Scientist: A methionine sits in a loop between helices at this site on the target, a PRD domain-containing protein from Pasteurellaceae. The binder is a nanobody.

The target sequence, possibly a single domain, is: MQRFEILYQAKMIDKPVLHLISQLRQQLLQSGIDCKMSQVEMLLTHLAMALMRIRQNNIETVGLDAQSMQEIQSSEVYPQLLAYHHNMLALIQAEFPDLVIPESENSYLIANWYSLSLIRADCFKPIVLS

The starting design is: DVQLQESGGGLVQAGGSLRLSCAASGSLAGQDIVGWWRQAPGKEREFVARIDKGGNTALADSVKGRFTISIDSAENTLALQMNRLKPEDTAVYYCFAFKGEFYWGQGTQVTVSS

Backbone model:
């Protein structure tokens, strides 16, 4: 959280974004994802900066290329990473009910989850129930 | 990876002016944020001023109207012009940059005597 306090004090993110990042970080910790990892900190940083861009109407107009998106969607971890992604979108909607996430930005957010899964695949393995 | 080095600190009388510079080993224009923080004796570091990638500036309320932040793209340096200095501005001033990671300078001392 210290990194996000610095960004807040430098007026790069606001309190609603700081609150959302804190909530998501707590949920990831409860799911067994260690938020001390640099890769998790980077995922949260990219989210925080993306939310500020979208709210300032300064969006990325070109999303992830089709080949990269197909790789992600074909991966064995896709159902699990999509569950995390949808939970994140729910937190965003709760904090910013009127915010619309453009598909171009949504594709990069999904890519961030995928990048984390390549480094910490053990965090995304499904719990096997018999 | 960016290395930052501040210069221009010193002793100045209240009401005076001072200009700090920050030289960088990599492009400052490529950073998401560049700016200045300060730390007074016995206090935590506090934000002073920053420029974002779009060229938009923000300053702390305590220095607004007295300090100006700028980038010299040709020299690849960040500057802080400090006018109407007060004893409360006495601190070590740190240059910082951010692009995924934070990069900090070693600091330069500014002392404002009454």
């Amino acid at each position: 959280m210290q990194r996000f306090e610095i960004l807040y004090q430098a007026k790069m993110i606001d309190k609603p974004v700081l609150h959302l990042i804190s909530q998501l970080r707590q949920q990831l910790l409860q799911s067994g994802i260690d938020c001390k990892m640099s890769q998790v900190e980077m995922l949260l940083t990219h989210l925080a900066m993306a939310l500020m861009r979208i709210r300032q109407n300064n969006i990325e107009t070109v999303g992830l290329d089709a080949q990269s998106m197909q790789e992600i969607q074909s991966s064995e971890v896709y159902p699990q990473l999509l569950a995390y992604h949808h939970n994140m979108l729910a937190l965003i909607q709760a904090e910013f009910p009127d915010l619309v996430i453009p598909e171009s930005e949504n594709s990069y957010l999904i890519a961030n989850w995928y990048s984390l899964s390549l480094i910490r695949a053990d965090c995304f393995k499904p719990i096997v129930l018999s | 990876d960016v290395q930052l080095q501040e210069s221009g600190g010193g002793l100045v009388q209240a009401g005076g002016s001072l200009r700090l510079s920050c030289a960088a080993s990599g492009s400052l224009a490529g950073q998401d944020i560049v700016g200045w923080w300060r730390q007074a004796p016995g206090k935590e570091r506090e934000f002073v001023a920053r420029i974002d990638k779009g060229g938009n500036t923000a300053l702390a309320d305590s220095v607004k109207g007295r300090f100006t932040i700028s980038i010299d793209s040709a020299e690849n340096t960040l500057a802080l012009q400090m006018n109407r200095l007060k004893p409360e501005d006495t601190a070590v001033y740190y240059c910082f940059a951010f692009k995924g990671e934070f990069y900090w300078g070693q600091g330069t001392q500014v002392t404002v005597s009454s």

How do the two meet?

Colleague: Every structure here is computed, and every verdict on binding comes from a prediction, not a measurement. Numbering runs sequentially along each chain, with no antibody scheme.

That methionine is target Met12, and binder Ile33, Arg50 and Asp52 lie against it. The binder's framework residues Trp37 and Phe47 cover target Ile6, Gln9, Ala10 and Lys11 between them, while CDR3 reaches target Arg3, Ile6, Leu7 and Thr45. Each step starts from the best design so far, the parent sequence.

Scientist: What does L59W do in CDR2?

Colleague: It ranks about level with the parent sequence and is not kept. Binder Leu59 hydrogen-bonds to target Lys11 through its backbone, and tryptophan does the same, so the side chain probably matters little to that bond.

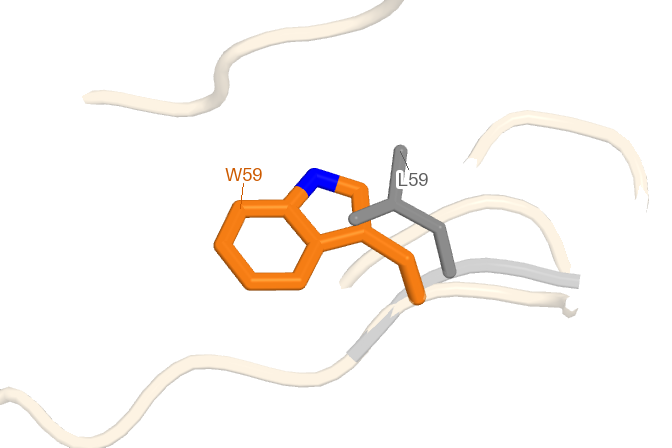
L59W is shown with no target residue close enough to draw, in close-up colours of gray for the old side chain, orange for the new and blue for the target. Each close-up shows one of several predicted models, with close polar atoms joined by dashes; the text goes by what most predictions agree on, which may be fewer bonds.

Scientist: And G30A, in CDR1?

Colleague: The swap is predicted to be tolerated, without gain, so the parent sequence stays. Neither glycine nor alanine makes a lasting contact with the target here.

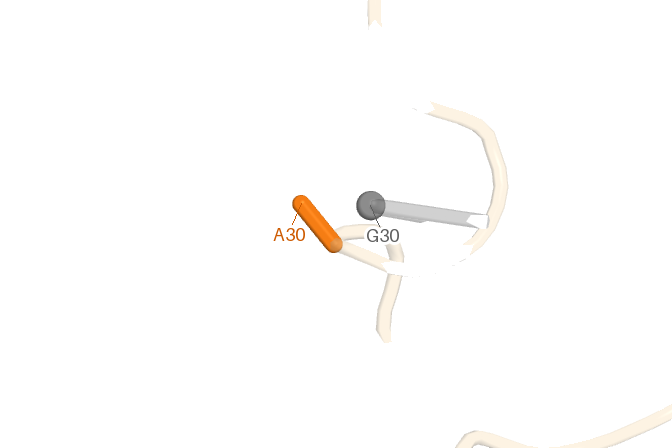
G30A is shown, with no target residue near enough to appear.

Scientist: How about G100E/E101Q in CDR3?

Colleague: The ranking hardly moves, and neither swap is carried forward. Binder Glu100 keeps glycine's backbone hydrogen bond to target Arg3 and adds contact with target Met42. Meanwhile, Gln101 only grazes Arg3, where Glu101 forms a salt bridge. A gain and a loss may be cancelling.

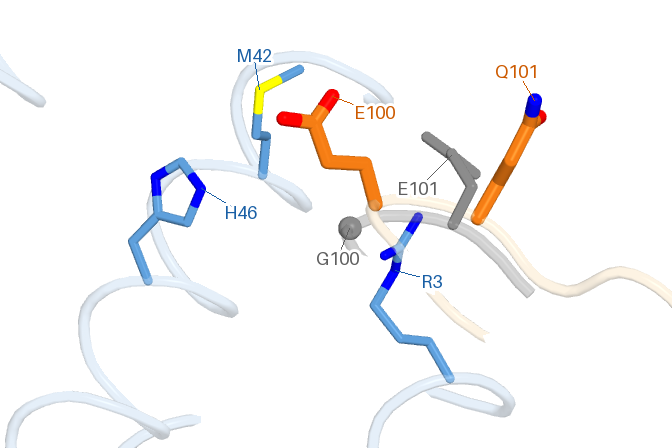
G100E/E101Q is shown with target Arg3, Met42 and His46.

Scientist: What comes of R50L/G100T?

Colleague: That pair is predicted to bind far worse and is dropped. In the parent sequence, Arg50 of CDR2 hydrogen-bonds to the backbone of target Ala10 and Lys11, which a leucine side chain cannot do. Threonine also adds a branch where binder Gly100 meets target Arg3. Either could hurt, but the variant has no reliable placement on the target to inspect.

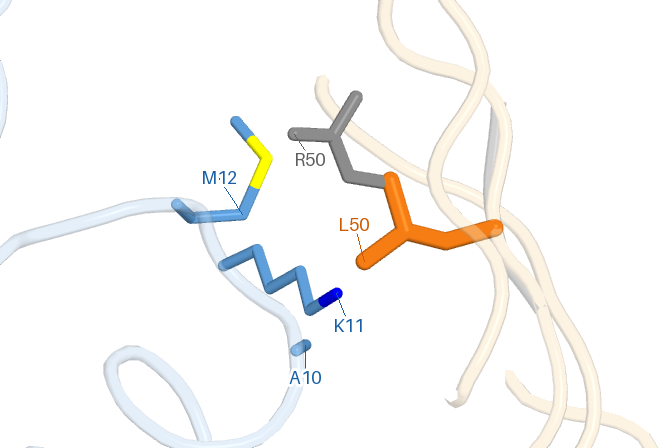
R50L is laid onto the earlier design's pose, beside target Ala10, Lys11 and Met12.

Scientist: What about D52A, also in CDR2?

Colleague: Predicted binding is essentially unchanged, so Asp52 stays. Alanine rests against target Met12 as aspartate does, suggesting that this contact does not need the charge.

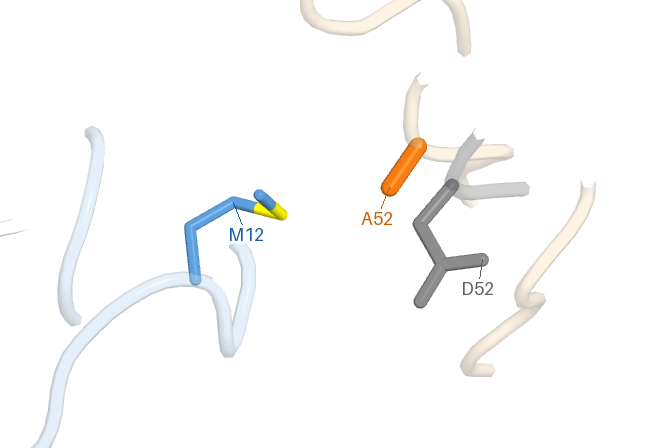
D52A is shown next to target Met12.

Scientist: Where does A58W/G100V land?

Colleague: It ranks far lower and is discarded. Binder Ala58 lies against target Lys11 in the parent sequence, and Gly100 bonds to target Arg3. Larger side chains might crowd either spot, but the variant's modelled position is too uncertain to show this, and neither swap is isolated.

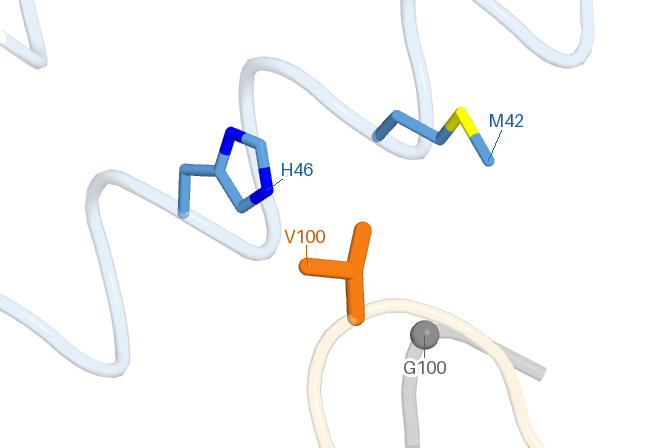
G100V is shown with target Met42 and His46.

Scientist: How does L59M compare?

Colleague: It ranks about the same, leaving the parent sequence as it is. The backbone hydrogen bond to target Lys11 persists with methionine, as with leucine and tryptophan, which fits a position that contributes through its main chain.

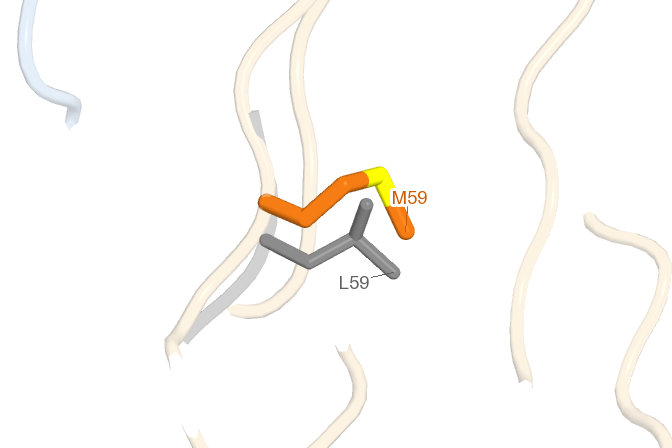
L59M is shown, with no target residue within drawing distance.

Scientist: What happens with I33E/D52M, across CDR1 and CDR2?

Colleague: This step is predicted to impair binding severely and is not kept. Both original residues touch target Met12, and the variant finds no dependable fit. Putting glutamate's charge against a nonpolar methionine is plausibly costly, though the longer side chain at binder position 52 could contribute.

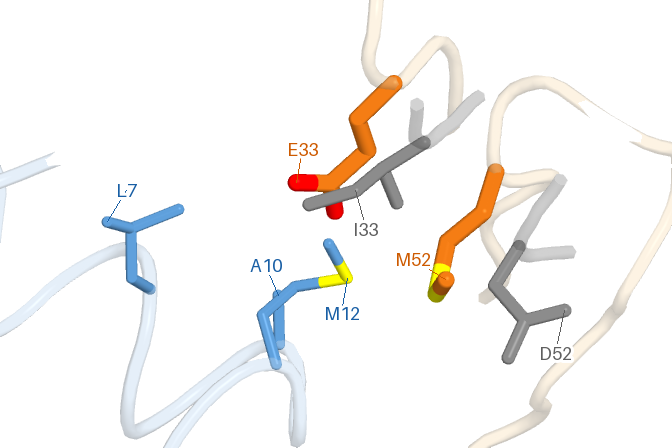
I33E/D52M is shown with target Leu7, Ala10 and Met12.

Scientist: And D52W/F102T?

Colleague: The pair is predicted to be very damaging, so it is set aside. In the parent sequence, Asp52 touches target Met12, while Phe102 in CDR3 covers target Arg3, Ile6 and Leu7. Tryptophan may be too bulky, or threonine too small and polar for that helix face. With no trustworthy arrangement for the variant, both remain guesses.

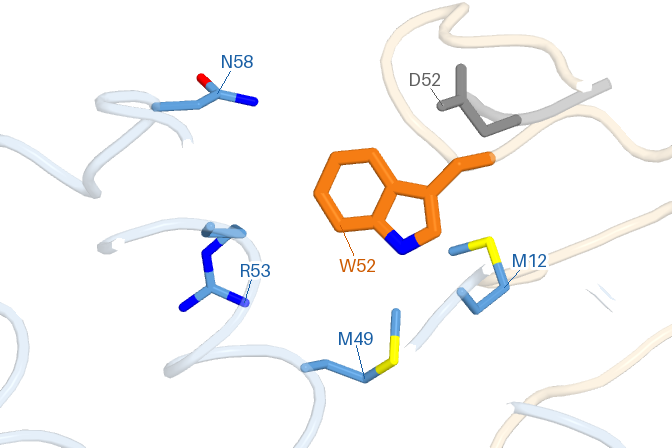
D52W is shown with target Met12, Met49, Arg53 and Asn58.

Scientist: What does G30A/I33H give?

Colleague: It ranks alongside the parent sequence and is not adopted. Binder position 30 still makes no steady contact, and His33 takes over isoleucine's contact with target Met12. Binder Phe98 now reaches Met12 as Arg50 and Asp52 leave it, and Phe102 loses target Arg3. The contacts rearrange without a net predicted benefit.

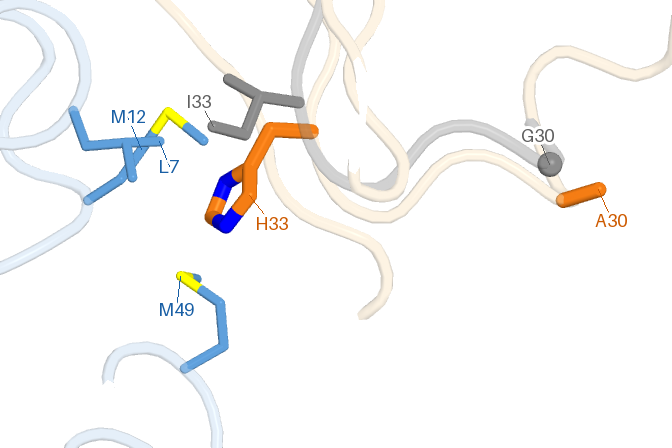
G30A/I33H is shown with target Leu7, Met12 and Met49.

Scientist: And G30S/I33Y, at the same positions?

Colleague: This ranks higher and becomes the parent sequence. Binder Tyr33 lies against target Met12 in place of isoleucine, while Ser30, like glycine, has no steady partner. The surrounding contacts shift as they do with histidine, and binder Glu101 also gains contact with target Met42.

Aromatic rings often pair well with methionine, and tyrosine's larger ring may suit it better than histidine's. That makes Tyr33 the likelier contributor, although no variant separates it from Ser30.

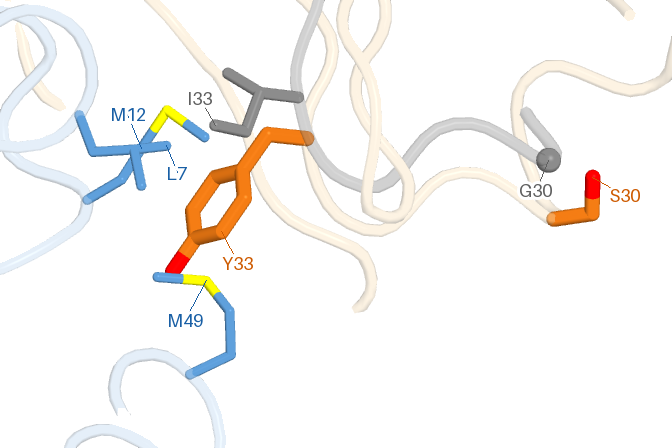
G30S/I33Y is shown with target Leu7, Met12 and Met49.

Scientist: How does Q31L/G100D fare?

Colleague: It is predicted to improve binding, and both swaps join the parent sequence. Binder position 31, in CDR1, has no stable contact before or after. Asp100 retains the backbone hydrogen bond to target Arg3, and adds contact with target Met42 and a hydrogen bond to target His46.

The short carboxylate seems well placed for that histidine, a bond that Glu100 does not make in the earlier step. This could explain the gain, but a contribution from Leu31 cannot be excluded.

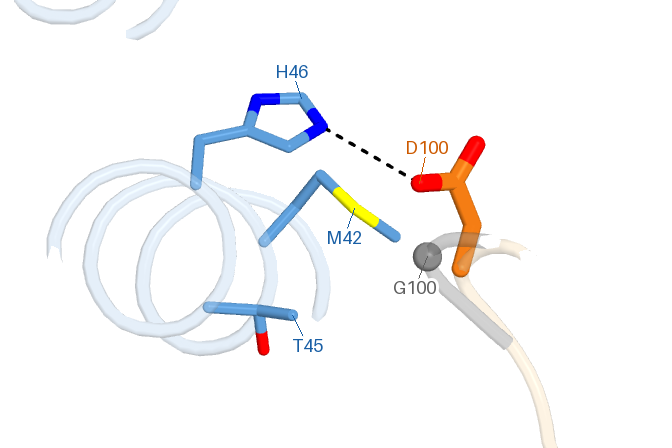
G100D is shown with target Met42, Thr45 and His46.

Scientist: What about E101D next door?

Colleague: The swap is predicted to be tolerated but no better, so Glu101 remains. Aspartate preserves the salt bridge to target Arg3, suggesting that either acid can reach it. Binder Tyr33 also picks up target Met49, with no evident effect on rank.

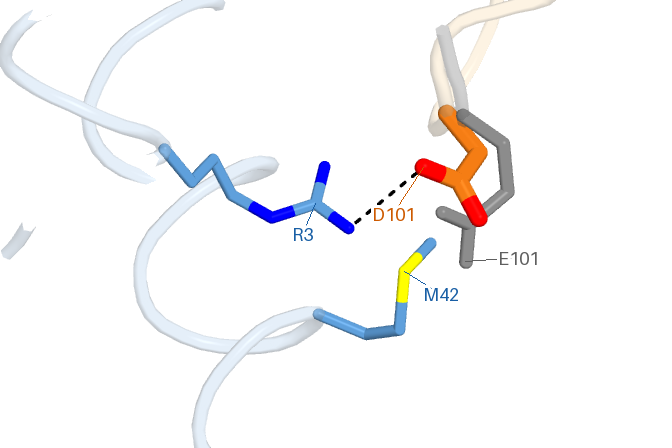
E101D is shown with target Arg3 and Met42.

Scientist: What is the prediction for Y33R/D100L?

Colleague: It ranks far below the parent sequence and is dropped. No reliable complex emerges, so only the old contacts offer clues. Arginine puts a charge where binder Tyr33 meets target Met12, and leucine cannot reproduce the side-chain hydrogen bond from binder Asp100 to target His46. Either or both may be responsible.

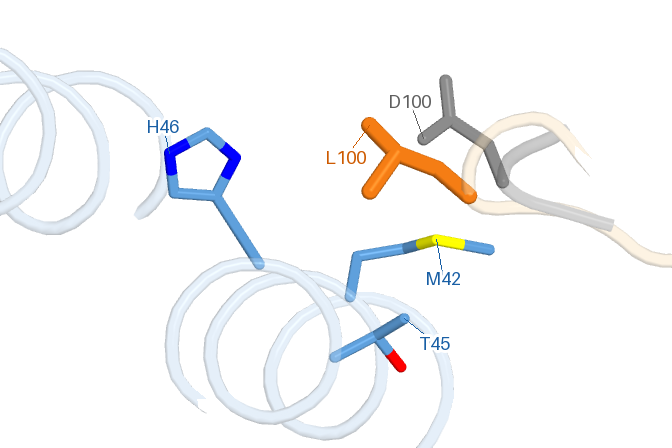
D100L is shown with target Met42, Thr45 and His46.

Scientist: And R50E/E101D?

Colleague: This variant is predicted to bind far worse, and the parent sequence stands. Its position on the target is unresolved, but E101D alone is tolerated in the same background and keeps its salt bridge, which points to R50E. Binder Arg50 can donate hydrogen bonds to the backbone carbonyls of target Ala10 and Lys11. Glutamate cannot, and neither can the leucine tried earlier.

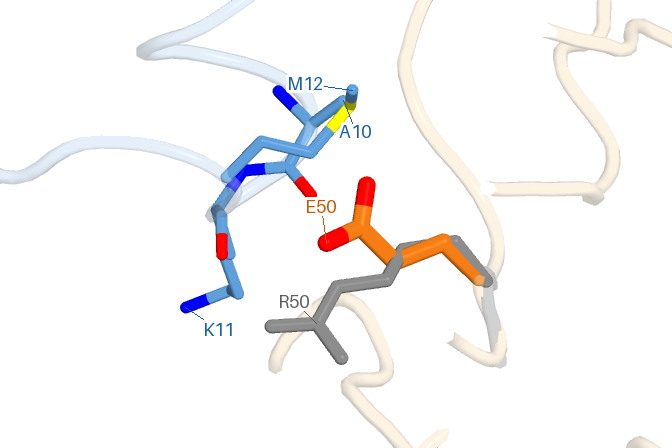
R50E is laid onto the earlier design's pose, beside target Ala10, Lys11 and Met12.

Scientist: What does F102I do in CDR3?

Colleague: It is predicted to be advantageous and is carried forward. Binder Phe102 touches target Ile6 and Leu7, whereas Ile102 touches only Ile6, so the contacts do not explain the gain. A compact nonpolar side chain may simply settle more easily against the helix.

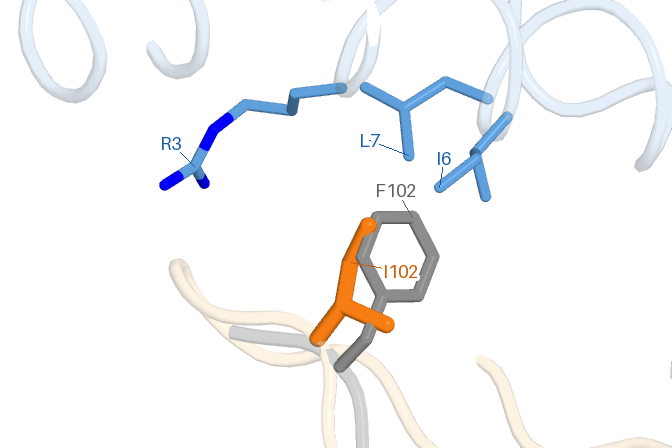
F102I is shown with target Arg3, Ile6 and Leu7.

Scientist: Which design ranks highest overall?

Colleague: The one carrying G30S/Q31L/I33Y/G100D/F102I. It ranks far higher than the start, and its interface is predicted with confidence.

Its sequence is: DVQLQESGGGLVQAGGSLRLSCAASGSLASLDYVGWWRQAPGKEREFVARIDKGGNTALADSVKGRFTISIDSAENTLALQMNRLKPEDTAVYYCFAFKDEIYWGQGTQVTVSS

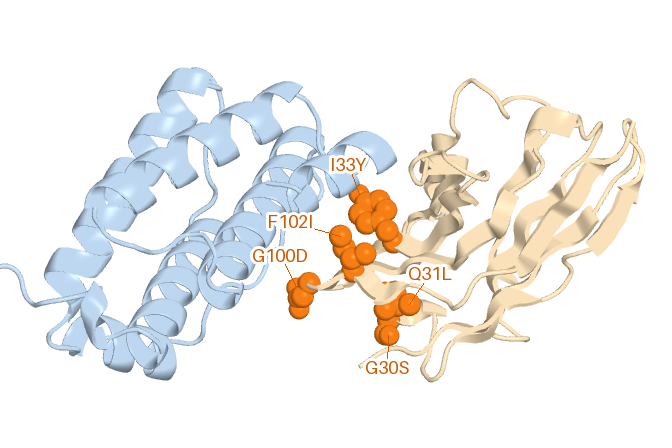
The final complex is shown with the target in pale blue, the binder in pale orange and the side chains that differ from the start as orange spheres.

Scientist: So what does this target want from a binder?

Colleague: The predictions favor aromatic cover for target Met12, supplied by binder Tyr33, Phe96 and Phe98, with Tyr33 and Phe98 also reaching target Met49. Binder Trp37, Phe47, Ile102 and Trp104 cover the stretch from target Ile6 to Lys11, and isoleucine is preferred to phenylalanine at 102. Of these positions only 33 and 102 are varied, so the case for the others rests on modelled contacts.

Among the binder's polar residues, they favor Arg50 for the target's backbone at Ala10 and Lys11, Asp100 for target His46, and either acid at 101 for target Arg3. Position 59 accepts different nonpolar side chains, and 52 accepts alanine. Binder Lys64 sits near the like charge of target Lys11, a possible liability that no step tests.

The clearest thing to avoid is an acid in place of Arg50. On the weaker evidence of paired swaps, the predictions also disfavor leucine at 50, a charge at 33, bulky residues at 52 or 58, threonine at 102, and threonine, valine or leucine at 100.